The surface covered by this nanobody is a mostly helical patch, bordered by loops and a short piece of strand, on a metalloregulator ArsR/SmtB family transcription factor.

Target sequence: MAAKQKSFNMERFFQALGDNTRLRLLNLMGDQELCVCYFVEILGQSQPKISRHLAYLRNAGIVTARRDGKWMHYRIVMPPNEGAAQVLQQMLQWFKEEKTMQADRAKLTKACCMPEKFGTLQGVPLPTPVNSFPILASR

Starting nanobody: EVQLVESGGGQVETGGSLRLSCQASGSVSSIKAIAWFRQRPGKEREFVATIPFDDDSLTYGSSVKGRFTISRDNAKSTVYLQMNSLKPEDTAVYYCYAGTAFSLSWGQGTQVTVSS

Structure prediction before any mutation:
């Protein structure tokens, strides 16, 4: 077991959060694992641009990727640093008050619950819950 | 947080009918839609039907259209899936799925088996 929980890179963490597209990606993930296809559909940005932002978040230790055949899935990973984890949790709570974040989540809900209206998402795996990531479990 | 419990699964012969129930609890007032999905043996989960809570644009998967009907009883916080003219290819675990503004929740699933 590699112990490299070396010193947490606080600067990289906050730099990764300092971008509107990356905040919207985190908002869409929330407590779910999502295929990259949803990000492309909802944000209306190209897949290479979305993937670059996701790589930035992954390199900062904030998200992780899973390959499932031709699909790439992403989910938020709570950093082992308690302060950073609390920041992420409070940030996700804050997003619930923001109109842009609400609109993005509304599109995700429609895409997942009414997939016939989103032909570009036909056959795409549905989001799955991340049980080890309790957002606002005690509000 | 929303919890979903499916019931009504079982074994039925080809051509038969079953009615599945999805009972919601918890923050039920936050639900925007409930959908049914199914997972056939060896396959990915696929869309079956959805009922939005704030409009009446019901939708059905092409393989079940005309045979299945989704409906809702608000007093019981329950969504139903009436499945008629069942075929062996309808054999699957059926899941209900709820969307709120910031959460997506799955039920535990109920098995439906259609014998030849």
């Amino acid at each position: 077991m590699a112990a490299k929980q070396k010193s947490f890179n606080m600067e990289r963490f906050f730099q990764a959060l300092g971008d509107n597209t990356r905040l919207r990606l985190l908002n869409l993930m929330g407590d779910q694992e999502l295929c990259v296809c949803y990000f492309v559909e909802i944000l209306g940005q190209s897949q290479p641009k979305i993937s670059r932002h996701l790589a930035y978040l992954r390199n900062a230790g904030i998200v992780t990727a899973r390959r499932d055949g031709k699909w790439m899935h992403y989910r938020i990973v709570m950093p082992p640093n308690e302060g950073a984890a609390q920041v992420l949790q409070q940030m996700l709570q804050w997003f619930k008050e923001e109109k842009t974040m609400q609109a993005d989540r509304a599109k995700l809900t429609k895409a997942c619950c009414m997939p016939e209206k989103f032909g570009t998402l036909q056959g795409v795996p549905l989001p799955t819950p991340v049980n080890s990531f309790p957002i606002l479990a005690s509000r | 947080e929303v919890q979903l419990v499916e019931s009504g699964g079982g074994q039925v012969e080809t051509g038969g009918s079953l009615r599945l129930s999805c009972q919601a609890s918890g923050s039920v007032s936050s639900i925007k839609a409930i959908a049914w999905f199914r997972q056939r043996p060896g396959k990915e989960r696929e869309f079956v039907a959805t009922i939005p809570f704030d409009d009446d644009s019901l939708t059905y998967g092409s393989s079940v259209k005309g045979r299945f009907t989704i409906s809702r009883d608000n007093a019981k916080s329950t969504v139903y899936l009436q499945m008629n003219s069942l075929k062996p290819e309808d054999t699957a675990v059926y899941y209900c799925y709820a969307g709120t503004a910031f959460s997506l929740s799955w039920g535990q699933g109920t098995q439906v088996t259609v014998s030849s």

Every structure and outcome here is computed, and none is measured. Numbering runs sequentially along each chain, without an antibody scheme.

At the start, the binder's CDR3 loop lies along the target helix spanning Q102 to C113. CDR1 and CDR2 gather around target C113 and M114, while the framework reaches target P115, E116 and L126. Each variant edits the binder and is compared with the working design, the best one so far.

Problem: What does P52→V + F102→N do?

Solution: The predicted effect is strongly negative. P52 in CDR2 rests on target M114, and F102 in CDR3 lies against target F95, K96, Q102 and R105. The variant has no reliable pose. Losing the aromatic ring is a plausible cause, though either edit could be responsible.

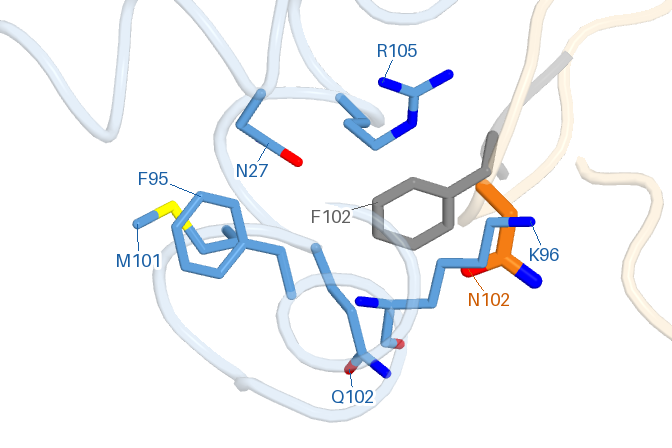
F102→N near target F95, K96, Q102 and R105, with the old side chain gray, the new one orange and the target blue. Throughout, dashed lines are the polar contacts of just the one model drawn; the discussion ignores those that don't recur across predictions.

Problem: How does A35→F + T100→S fare?

Solution: It is heavily disfavored by the calculation, which finds no convincing placement. A35 in CDR1 touches target C113, and T100 in CDR3 hydrogen-bonds through its backbone to target T109. Serine could in principle keep that bond, so crowding by phenylalanine seems the likelier difficulty.

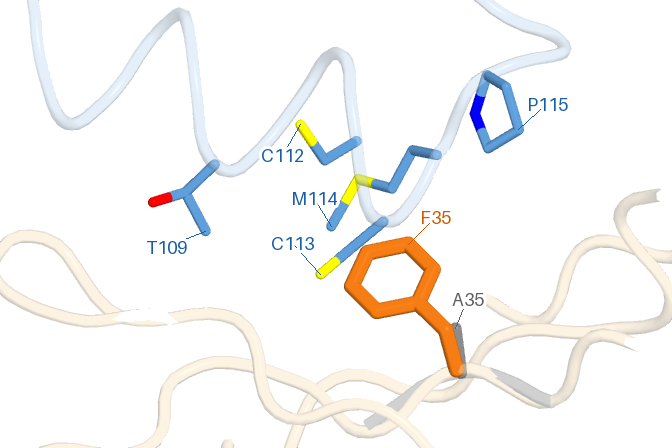
A35→F laid onto the earlier pose, near target C112, C113 and P115.

Problem: What follows from Y97→L + A101→Y?

Solution: Predicted affinity decreases. In CDR3, L97 keeps the tyrosine's contacts with target C112 and C113. Y101 meets target A106 but lacks the alanine's backbone hydrogen bond to target R105. Although framework F37 gains target P115, binder F102 loses packing against target F95 and R105, as does binder L104 against target Q32. The loop may be seated less well.

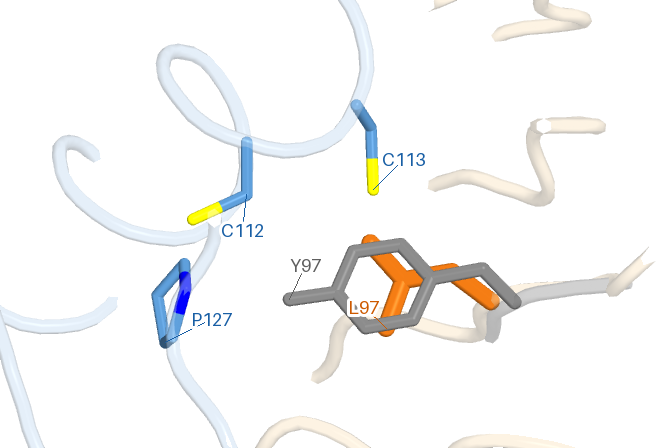
Y97→L beside target C112, C113 and P127.

Problem: What is the effect of T50→R + G99→W?

Solution: The pair is expected to hurt badly. T50 in CDR2 hydrogen-bonds to the backbone of target C113 and touches M114 beside it, while G99 in CDR3 grazes target T109 and C113. No dependable pose remains, perhaps because there is too little room for such large side chains.

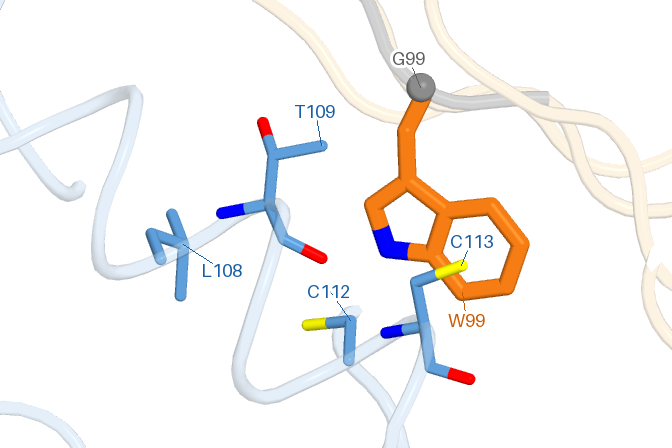
G99→W near target T109, C112 and C113.

Problem: How does A101→I + L104→Y compare?

Solution: It is predicted to be very harmful. A101 bonds through its backbone to target R105, and L104, also in CDR3, nestles among target Q32, L108, C112 and P127. The new contacts are uncertain. Isoleucine's branch near the backbone may strain the loop, or tyrosine's hydroxyl may suit the largely nonpolar site poorly.

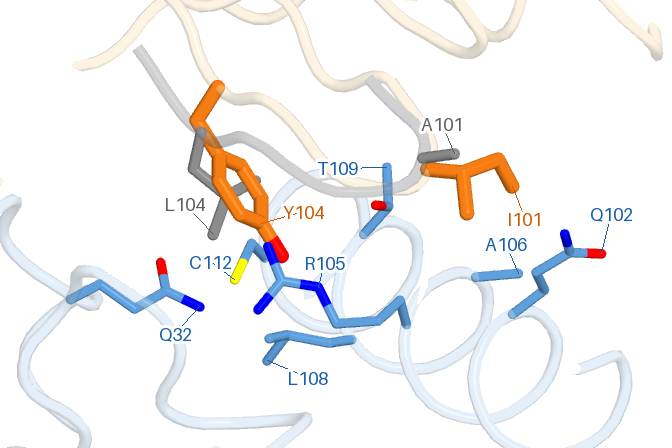
A101→I + L104→Y with target Q32, R105, L108 and C112.

Problem: What happens with F102→N + S103→E?

Solution: Predicted affinity decreases sharply, and the binder has no settled position. The edits remove the ring lying against target F95, K96, Q102 and R105, and add a charge where S103 only brushes that arginine. Both variants with asparagine at binder position 102 fare badly, suggesting that the ring matters, though neither isolates it.

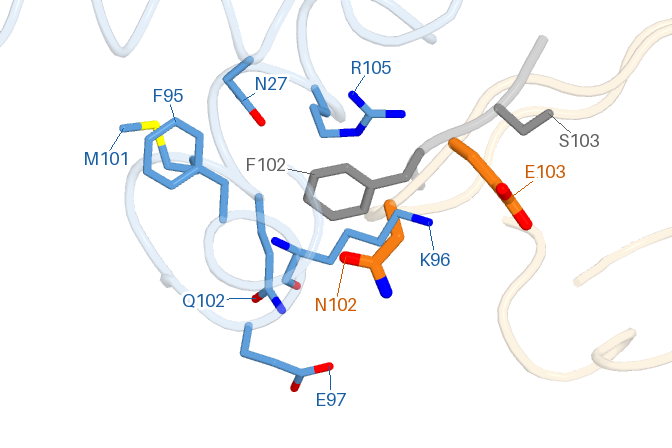
F102→N + S103→E near target F95, K96, Q102 and R105.

Problem: What does A101→Q + F102→W do?

Solution: The predicted effect is positive, and this becomes the working design. Q101 keeps the backbone bond to target R105 and adds a hydrogen bond to the backbone of target Q102. W102 retains its own backbone bond and lies against target K96, Q102 and R105, though no longer F95. Binder F37 also gains target P115. The added bond may help, as may a broad ring against the carbon stretches of long polar side chains.

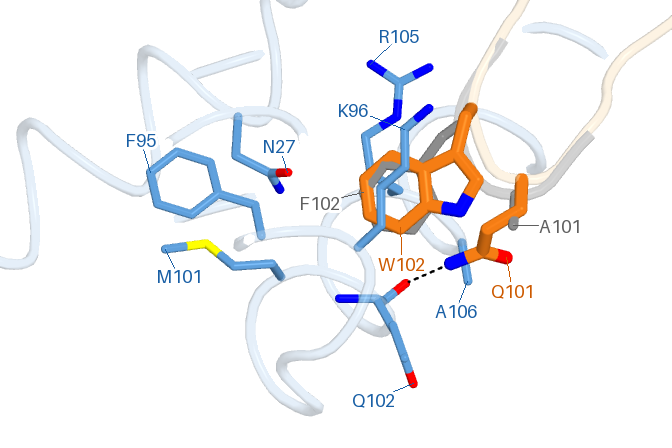
A101→Q + F102→W with target K96, Q102, R105 and A106.

Problem: How does K32→T + L104→Q fare?

Solution: The calculation disfavors it. Binder position 32 in CDR1 only skims target T109 with either side chain. Q104 hydrogen-bonds to target Q32 but gives up leucine's packing against target Q32, L108, C112 and P127. Elsewhere, binder Q101 gains packing with target Q102, and binder F37 loses target P115. The polar bond probably does not repay the lost nonpolar contact.

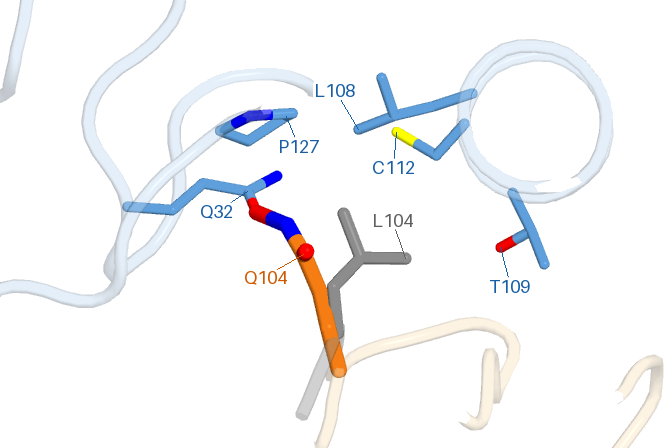
L104→Q among target Q32, L108, C112 and P127.

Problem: What comes of A35→Y + Q101→R?

Solution: The predicted effect is severely negative, with no trustworthy pose. In the working design, A35 lightly touches target C113 and Q101 bonds to target Q102 and R105. Tyrosine may crowd position 35, as suspected for phenylalanine, and arginine may be repelled by target R105.

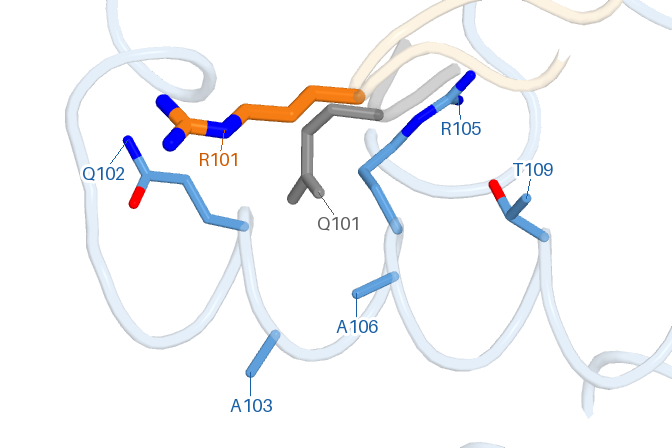
Q101→R near target Q102, R105 and A106.

Problem: What is expected of A33→R + P52→W?

Solution: It is expected to hurt greatly. A33 in CDR1 sits against target C113, and P52 against target M114. Their replacements cannot be placed with confidence. Both original residues are compact, so added bulk may hold the binder away from this surface.

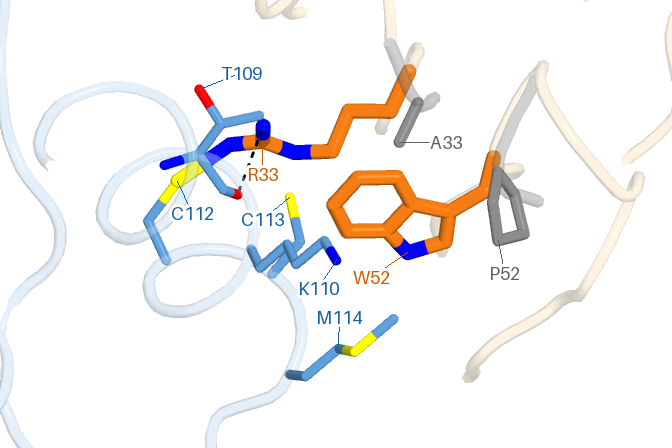
A33→R + P52→W near target K110, C113 and M114.

Problem: How does T50→V + G99→F compare?

Solution: The calculation strongly disfavors it and yields no clear binding mode. Valine resembles threonine in shape but lacks the hydroxyl that can bond to the backbone of target C113. Phenylalanine adds a ring where glycine just reaches target T109 and C113. Either a lost bond or crowding could explain the result.

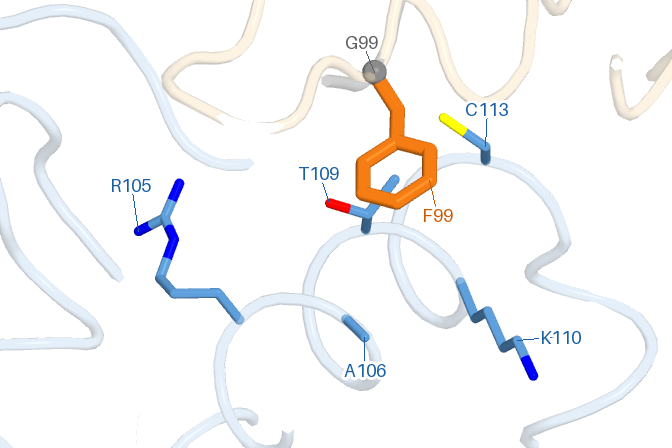
G99→F laid onto the earlier pose, near target T109, K110 and C113.

Problem: What follows from T100→D + W102→Y?

Solution: Predicted affinity decreases steeply. T100 and W102 make backbone bonds to target T109 and R105 respectively, and the tryptophan covers target K96, Q102 and R105. The variant's pose is unresolved. Tyrosine is still aromatic and both backbone bonds remain chemically possible, so the contacts do not explain a loss this large.

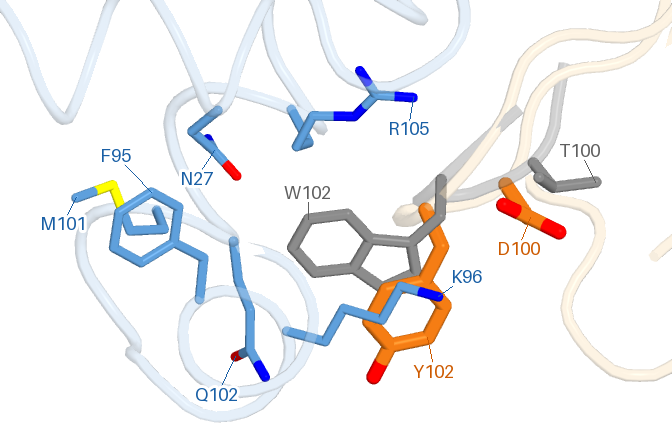
T100→D + W102→Y with target K96, Q102 and R105.

Problem: What happens with T59→D + L104→F?

Solution: It is predicted to be harmless but no real help, so the working design stays. Position 59 in CDR2 touches target E116 before and after. F104 keeps leucine's contacts with target Q32, L108, C112 and P127 and adds T109, suggesting that the site has room for a plain ring.

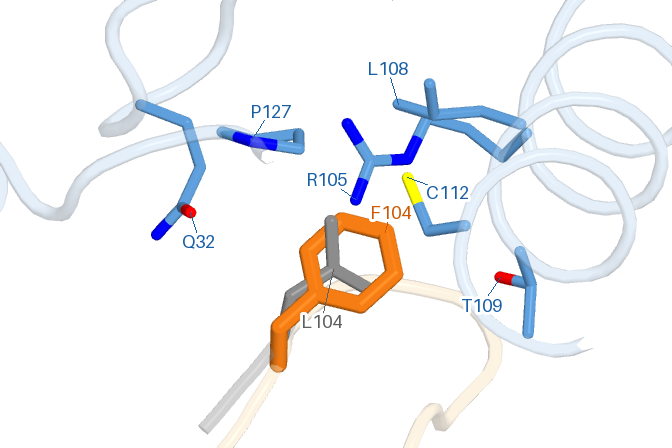
L104→F among target Q32, L108, T109, C112 and P127.

Problem: What does S57→T + T100→N do?

Solution: The pair is predicted to be harmful. S57 in CDR2 has a glancing contact with target K117, whereas T57 has no steady partner. N100 preserves the backbone bond to target T109. Binder F37 loses target P115 and binder L104 loses target C112, which may reflect a shift in how the binder sits.

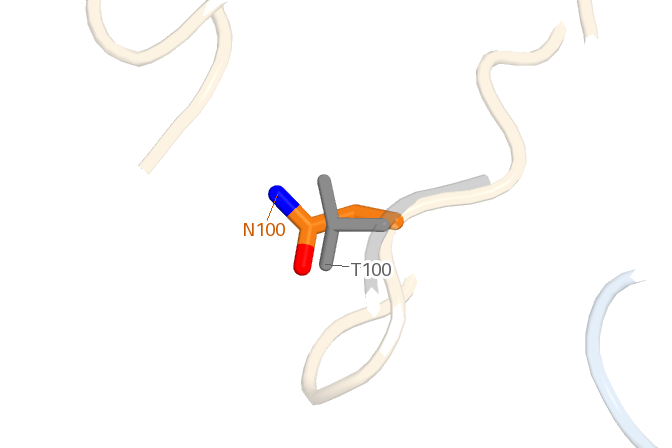
T100→N, with no target residue close enough to be drawn.

Problem: How does Q101→L + L104→F fare?

Solution: Predicted affinity increases, and both edits enter the working design. L101 gives up the hydrogen bond to target Q102 but lies along target Q102, R105 and A106, keeping its backbone bond to the arginine. F104 retains target Q32, L108 and C112, gaining T109 and losing P127. Since L104→F made little difference alongside T59→D, leucine's fit against the helix may supply the gain, but neither edit is tested alone.

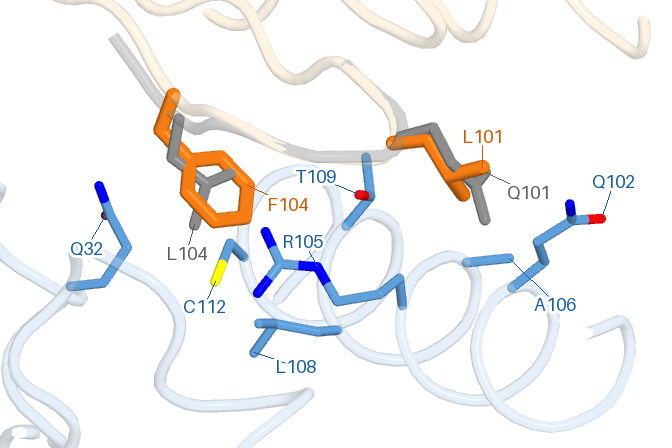
Q101→L + L104→F with target Q102, R105, A106, L108 and T109.

Problem: What is the effect of T50→E + S57→E?

Solution: The predicted effect is strongly negative. T50 bonds to the backbone of target C113 and touches target M114, while S57 hydrogen-bonds to target K117 in this working design. No credible pose emerges. Glutamate could in principle pair with that lysine, but a long, charged side chain may be costly at the close contact made by position 50.

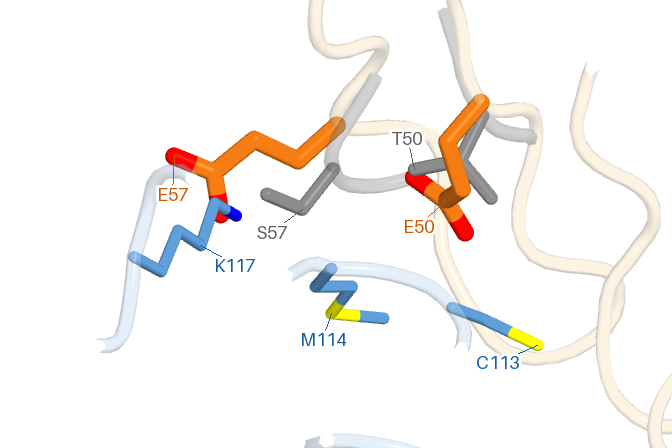
T50→E + S57→E near target C113, M114 and K117.

Problem: What comes of L101→H + S103→W?

Solution: It is heavily disfavored by the calculation, leaving the binder's placement in doubt. L101 lies along target Q102, R105 and A106, and S103 scarcely meets target R105. Histidine may fit the helix less well, or tryptophan may disturb the loop.

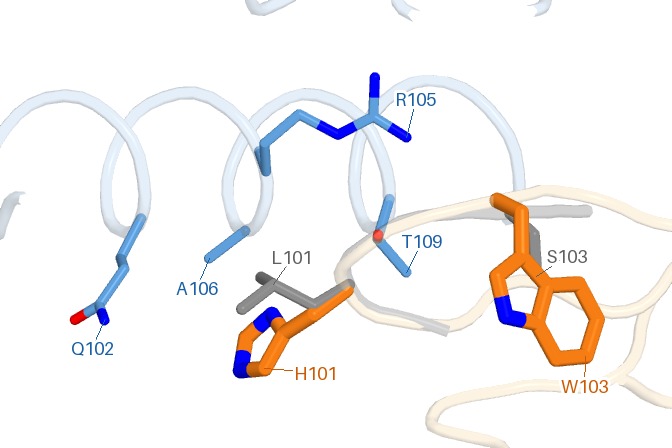
L101→H + S103→W near target Q102, R105 and A106.

The best design overall carries A101→L + F102→W + L104→F relative to the start. The calculation favors it by a wide margin over the starting nanobody, and its predicted interface is moderately confident.

Final sequence: EVQLVESGGGQVETGGSLRLSCQASGSVSSIKAIAWFRQRPGKEREFVATIPFDDDSLTYGSSVKGRFTISRDNAKSTVYLQMNSLKPEDTAVYYCYAGTLWSFSWGQGTQVTVSS

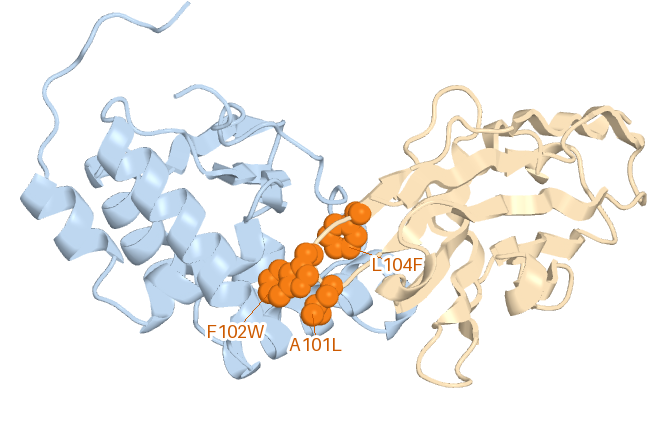
The final complex, with the target pale blue, the binder pale orange and the side chains changed from the start as orange spheres.

Against this target, the predictions favor a CDR3 that combines backbone hydrogen bonds to target R105 and T109 with substantial nonpolar packing. The preferred combination puts binder L101 along target Q102, R105 and A106, binder W102 against target K96, Q102 and R105, and binder F104 by target L108 and C112, where leucine also appears to serve. Around target C113 and M114, it keeps compact binder residues at A33, A35, P52 and G99, with T50 supplying a hydrogen bond and Y97 an aromatic contact. The framework rings F37, F47 and W106 complete the interface, though they are never varied.

Because the edits come in pairs, cautions about single positions are inferences. The predictions argue against bulky residues at binder positions 33, 35, 52 and 99, replacing T50 or T100, asparagine or tyrosine at 102, and glutamine or tyrosine at 104. Nonpolar bulk is no guarantee at 101 either: variants with leucine or glutamine are favored, while those with isoleucine, tyrosine, histidine or arginine are not.